Target, a tetracyclin repressor-like C-terminal domain-containing protein from Pseudomonadota: MGIDPLRGCPFQNLSQEMSGLDEDFQSYFATLFGRWRGAIAAALAKGQANGTVRKDIDPECVATLVVASHQGVVSMIKATQDKNVGHAAATAFFDYLESLRP

Starting binder, a nanobody: QVQLQESGGGLVQAGGSLRLSCAASGYLFFLYRMGWYRQAPGKEREFVAAIDLLDSTNYADSVKGRFTISRDNAKNTVYLQMNSLKPEDTAVYYCAASILFLGDFPYWGQGTQVTVSS

Predicted starting complex, target first:
Amino acid sequence: MGIDPLRGCPFQNLSQEMSGLDEDFQSYFATLFGRWRGAIAAALAKGQANGTVRKDIDPECVATLVVASHQGVVSMIKATQDKNVGHAAATAFFDYLESLRP
Amino acid sequence: QVQLQESGGGLVQAGGSLRLSCAASGYLFFLYRMGWYRQAPGKEREFVAAIDLLDSTNYADSVKGRFTISRDNAKNTVYLQMNSLKPEDTAVYYCAASILFLGDFPYWGQGTQVTVSS
């Protein structure tokens, strides 16, 4: 399964188009997003334990923001056919990630 | 930004194995999508393998079953294990990285030469 930046991720495209249409698709994408959030939250919590991530953030809340931001930016790139949208978002996102240092 | 440095290339006889490493710099490396590309003389750079933040992997058909991409987030390193090497695998191998929002790979290493003799 290849990734085409101008078309977005196949799983994301399917998720965005199908989530409101069918309970089976809603359940599938809820599970996928949960896996994404869970993995990111666990890694952030591990970073808190080993001193690489500041302790005064909620890993679950931050992970939710990361997943939501990723979905939003990829959707915008697909809609505009402009990779510069992704680069602008990435610049701000790097600054945000640096704010997670202790 | 992220900086990438490949290592592990060299000369090997057909049927042999090599393991390439790519040392990456970057805060929260686990968020990066990592890949390997290669370029033989006179040819376009081609996709070899990629691994995402959920450790889901993808391979070019020409290397499937012979090459394995993996990563070690504690060491900020991605690997390409290359088995059953063929003369056709001769190329410069590049490590590449992307962040969550980018669909392309804007960050590249300098490359490491792999030469497979028959």

The site is mostly helical and largely hydrophobic. The binder's CDR1 loop lies against target I40, A43, L44 and L97 and reaches the loop residues T52 and R101. CDR2 meets target W36 and I40, while CDR3 covers target H70, V73, A90, F93 and F94. Numbering is sequential along each chain and follows no antibody scheme. All structures and binding effects here are computed, not measured.

Trial 1. Would Y27M with F30Y disrupt binding to the target?

Result: Yes, predicted binding is weaker, so the start remains the running best. In CDR1, Y27 hydrogen-bonds to the backbone of target T52, L100 and R101; methionine loses those bonds and only grazes the surface. Binder Y30 gains a hydrogen bond to target T52 but leaves I40 and L44, and the binder shifts. Either edit could be responsible.

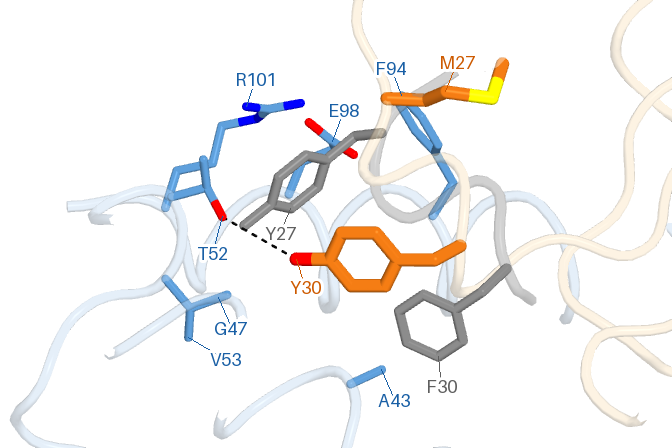
Y27M and F30Y near target A43, T52 and R101, with old side chains gray, new ones orange and target residues blue. Only one of the repeated predictions is pictured each time, with dashes for its possible hydrogen bonds; a bond that most other predictions lack is treated as absent in the text.

Trial 2. What happens to binding in the L54I, G103D variant?

Result: It likely goes up, and both edits carry forward. In CDR2, I54 keeps the contact with target W36 and adds R35. In CDR3, where glycine had no stable contact, the negative D103 forms a salt bridge with target K83. This trial cannot separate their contributions.

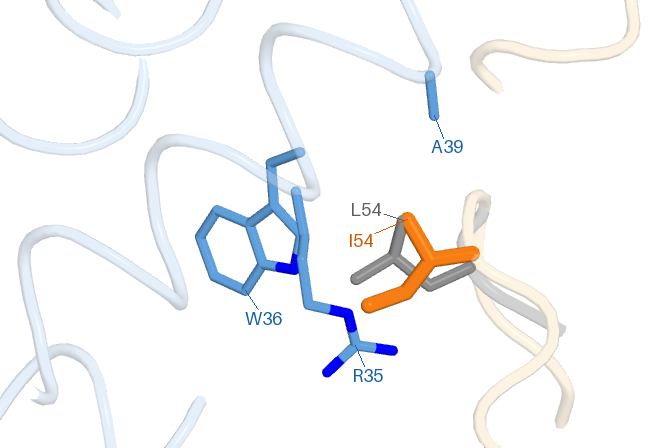
L54I beside target R35, W36 and A39.

Trial 3. Briefly, how does the L28E, I54N variant fare against the running best?

Result: It is predicted to fare far worse and is dropped. Binder L28, in CDR1, rested on target L97, and binder I54 on target R35 and W36. The variant cannot be placed reliably, so its contacts are unknown. Making two hydrophobic contact residues polar is a plausible cause.

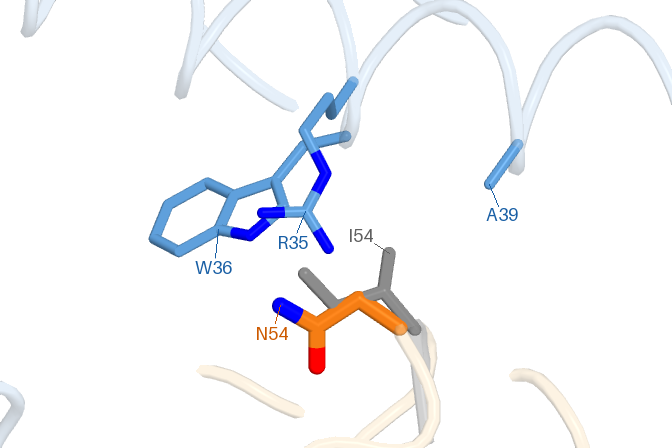
I54N laid onto the earlier design's pose, near target R35, W36 and A39.

Trial 4. Does L31G strengthen binding to the target?

Result: No, modelled binding gets much weaker, and leucine stays. This CDR1 side chain nestles among target I40, F93 and L97, whereas glycine makes no lasting contact. The binder shifts and neighbouring contacts rearrange, probably because a hydrophobic pocket is left empty.

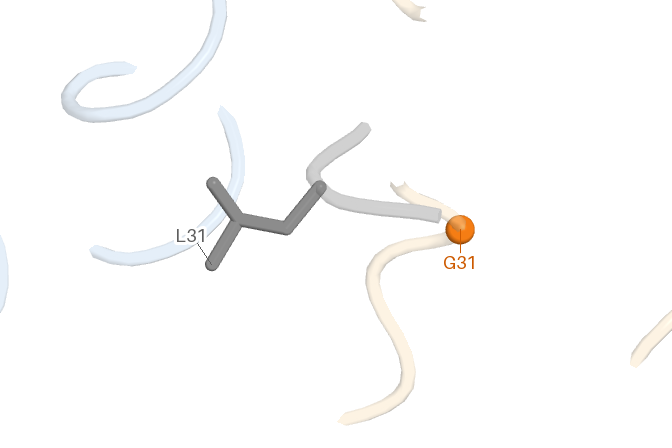
L31G with the old binder laid onto the new pose, and no target residue near enough to draw.

Trial 5. Is Y27E affinity-enhancing, affinity-reducing or affinity-neutral?

Result: Strongly affinity-reducing in the prediction, so tyrosine stays. Glutamate forms a salt bridge with target R101 but gives up the backbone hydrogen bonds and the packing against target L97 and L100. A charge pair apparently cannot replace what the ring and its hydroxyl provide.

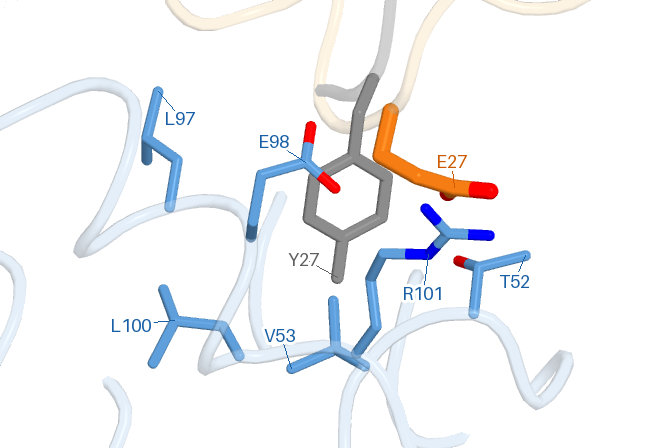
Y27E among target T52, L97, L100 and R101.

Trial 6. In what direction, if any, would I99Y move binding?

Result: Downward, as computed, and the edit is discarded. In CDR3, I99 lies against target F93 and F94. Tyrosine keeps F94 and reaches A90 but loses F93, suggesting that the smaller, branched side chain fits these target rings better.

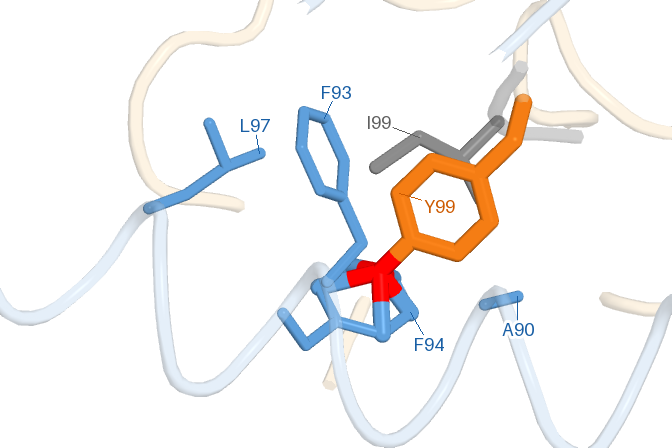
I99Y beside target A90, F93 and F94.

Trial 7. Would D103S disrupt binding to the target?

Result: No, predicted binding looks undisturbed, and the running best keeps D103. Serine loses the salt bridge and only brushes target K83, which suggests that this charge pair contributes little.

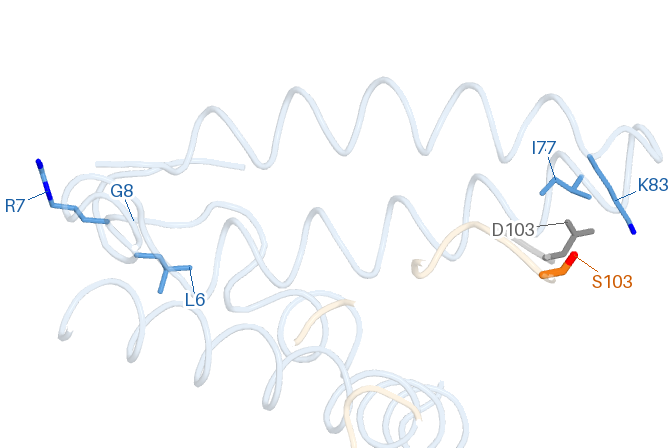
D103S near target R7, I77 and K83.

Trial 8. What happens to binding in the D103E variant?

Result: It likely stays put, and D103 is again retained. The longer glutamate preserves the charge but holds no stable contact with target K83 or anything nearby. As with serine, the salt bridge seems dispensable.

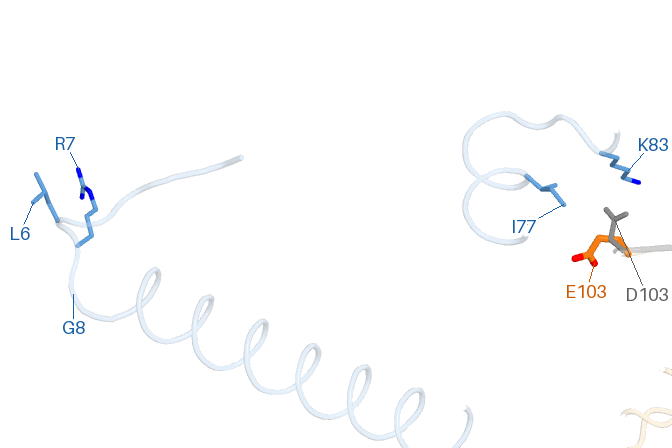
D103E near target R7, I77 and K83.

Trial 9. How does the I54P, L102R, F105I variant compare with the running best?

Result: It is predicted to fare worse, and none of the edits is kept. Binder P54 holds target R35 but loses W36. In CDR3, R102 keeps target H87 and A90 but loses G86, while position 105 has no steady contact with either side chain. Lost packing, proline's rigidity or the added positive charge could each matter.

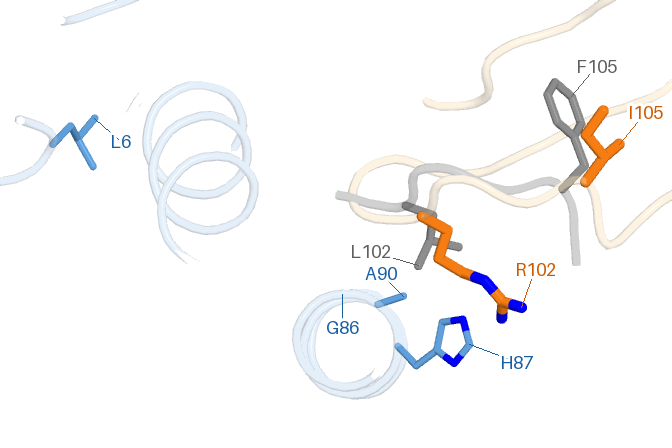
L102R and F105I near target G86, H87 and A90.

Trial 10. Do L53M, I54F and F105L together strengthen binding?

Result: No, computed binding gets weaker, so the running best stands. In CDR2, M53 touches target I40 as leucine did, and F54 trades target R35 for A39. Binder L105 newly reaches target G86 and H87. However, the pose moves, and binder F30, L31 and F101 lose target L44, F93 and S69 respectively, which may outweigh the gains.

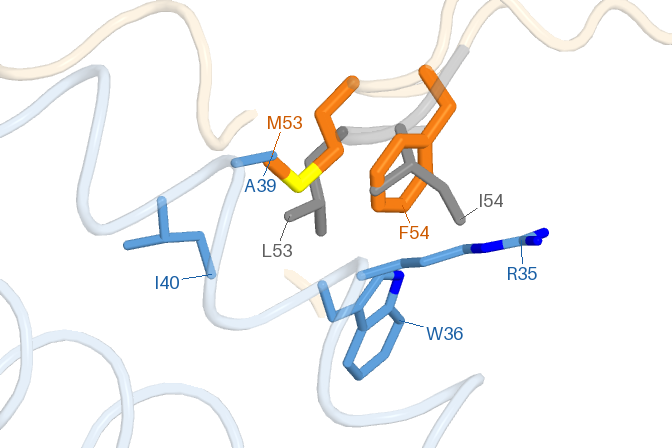
I54F and L53M beside target R35, W36, A39 and I40.

Trial 11. Is L31F affinity-enhancing, affinity-reducing or affinity-neutral?

Result: Affinity-enhancing in the prediction, and F31 joins the running best. Phenylalanine keeps target I40, F93 and L97 and adds L44, while neighbouring binder F30 exchanges target L44 for A39. The larger nonpolar ring probably fills the pocket more completely, consistent with the cost of glycine here.

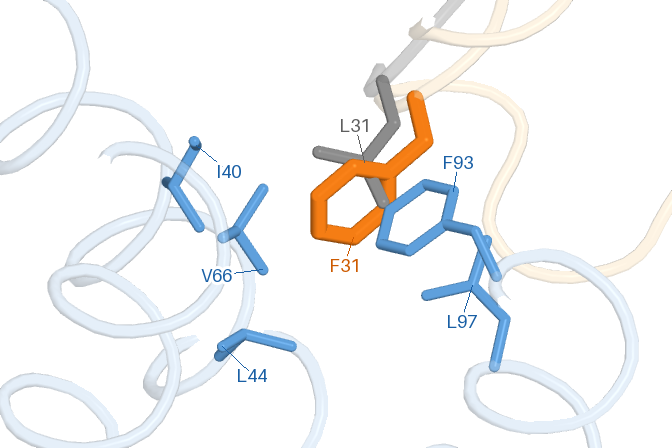
L31F among target I40, L44, F93 and L97.

Trial 12. In what direction, if any, would F30Y with L53I move binding?

Result: Downward, as modelled, and both are dropped. Binder F30 covers target A39, I40 and A43, but tyrosine retains only A43. Binder I53 settles against target W36 and I40, where leucine merely grazed I40. Both trials containing F30Y lose packing there, hinting that a hydroxyl suits this patch poorly, though neither isolates the edit.

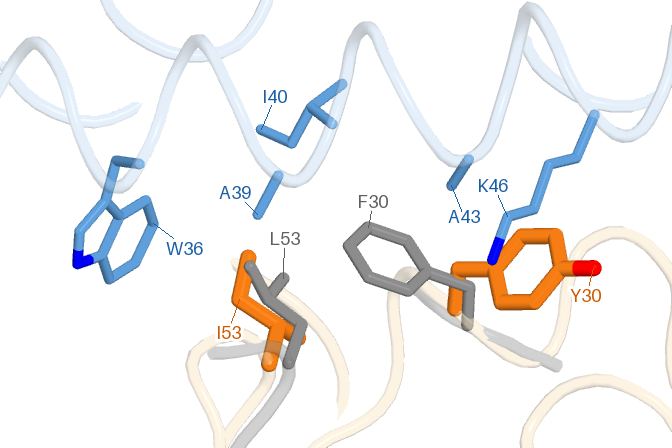
F30Y and L53I beside target W36, A39, I40 and A43.

Trial 13. Would F30L with F31H disrupt binding to the target?

Result: Yes, predicted binding is badly disrupted, and both phenylalanines stay. Together they covered target A39, I40, A43, L44, F93 and L97. No dependable pose emerges for the variant, so contacts cannot explain the result. Shrinking one side chain and making its neighbour polar may undermine this hydrophobic cluster.

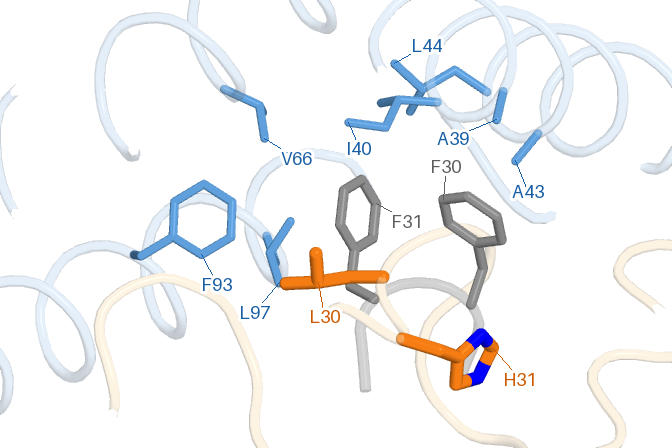
F30L and F31H with target I40, A43, L44 and F93.

Trial 14. What happens to binding in the L102D variant?

Result: It likely goes up, and D102 carries forward. Aspartate preserves leucine's contacts with target H87 and A90 and adds a hydrogen bond to H87. Binder D104 now bonds to that histidine too, and binder I99 regains target A90. This edge of the site seems to reward hydrogen-bond acceptors.

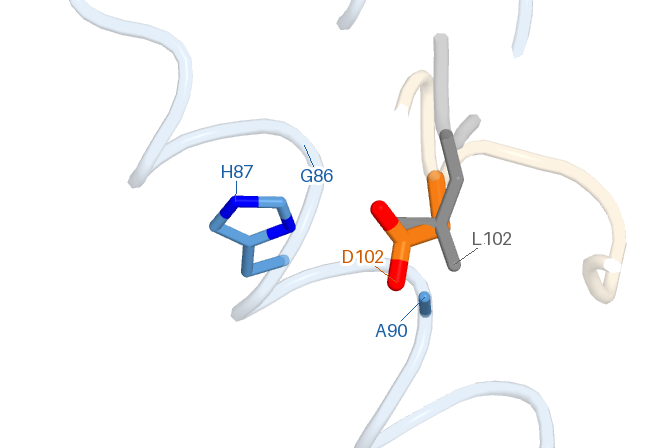
L102D beside target G86, H87 and A90.

Trial 15. How does F31Y fare against the running best?

Result: It is predicted to fare far worse, so F31 remains. Tyrosine hydrogen-bonds to target H70 and touches V66 and F93, but abandons I40, L44 and L97. Satisfying the hydroxyl appears to draw the ring out of its hydrophobic seat, at a cost the new bond does not repay.

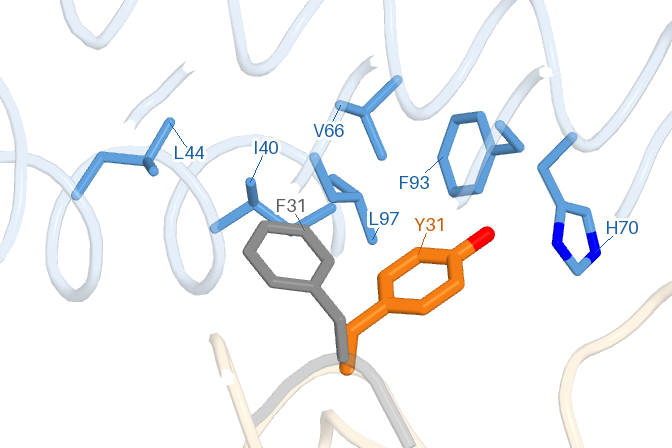
F31Y among target I40, L44, V66, H70 and F93.

Trial 16. Do S56I, D103P and P106D together strengthen binding?

Result: Yes, they strengthen predicted binding, and all are kept. Binder D103 had come to only skim target K83, whereas proline rests against K83, G86 and H87. In CDR2, position 56 goes from no stable contact to brushing target L32; position 106, in CDR3, has none before or after. Binder D102 loses its hold on target H87. Proline's packing is a plausible contributor, but no variant tests it alone.

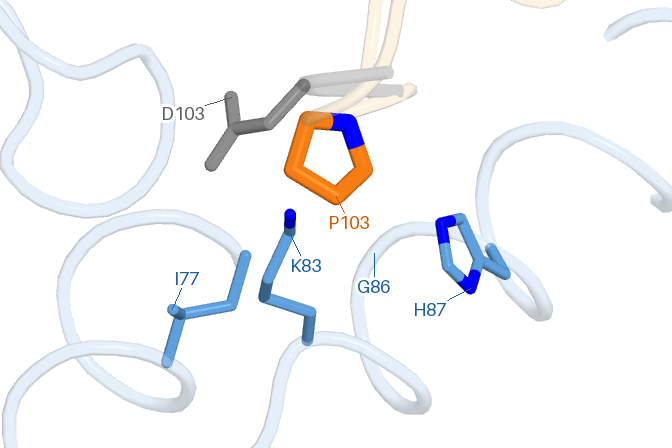
D103P beside target K83, G86 and H87.

The overall best design carries L31F, L54I, S56I, L102D, G103P and P106D. It is predicted to bind far better than the start, with a confidently modelled interface.

Its sequence: QVQLQESGGGLVQAGGSLRLSCAASGYLFFFYRMGWYRQAPGKEREFVAAIDLIDITNYADSVKGRFTISRDNAKNTVYLQMNSLKPEDTAVYYCAASILFDPDFDYWGQGTQVTVSS

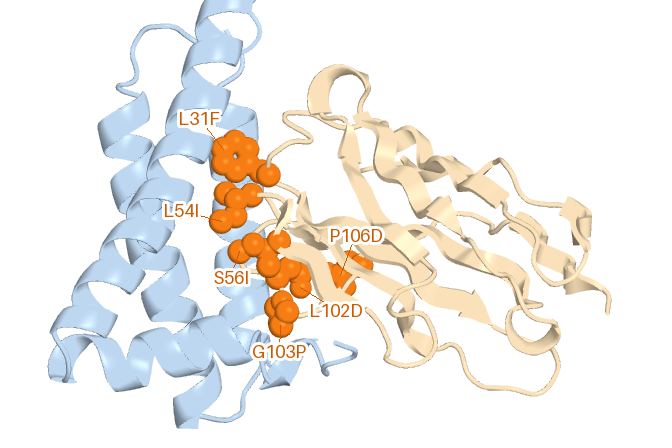
The whole final complex, with the target pale blue, the binder pale orange and side chains that differ from the start as orange spheres.

What does this target want from a binder?

The predictions favor a hydrophobic, aromatic CDR1. Binder Y27 bonds to the backbone of target T52, L100 and R101, binder L28 covers target V53 and L97, and binder F30 and F31 occupy the surface around target I40, L44 and F93. In CDR2, I54 lies against target R35 and W36, though it only ever changes alongside other edits.

In CDR3, they favor isoleucine over tyrosine at 99, next to binder L100 and F101, which cover target H70 and F93 and go untested. Near target K83 and H87, they favor aspartate at binder 102, with binder D104 supplying a salt bridge and a hydrogen bond. Binder 103 tolerates several side chains and needs no charge.

They disfavor emptying the pocket at binder 31, putting polar groups into the hydrophobic cluster, and trading broad packing for an isolated salt bridge or hydrogen bond.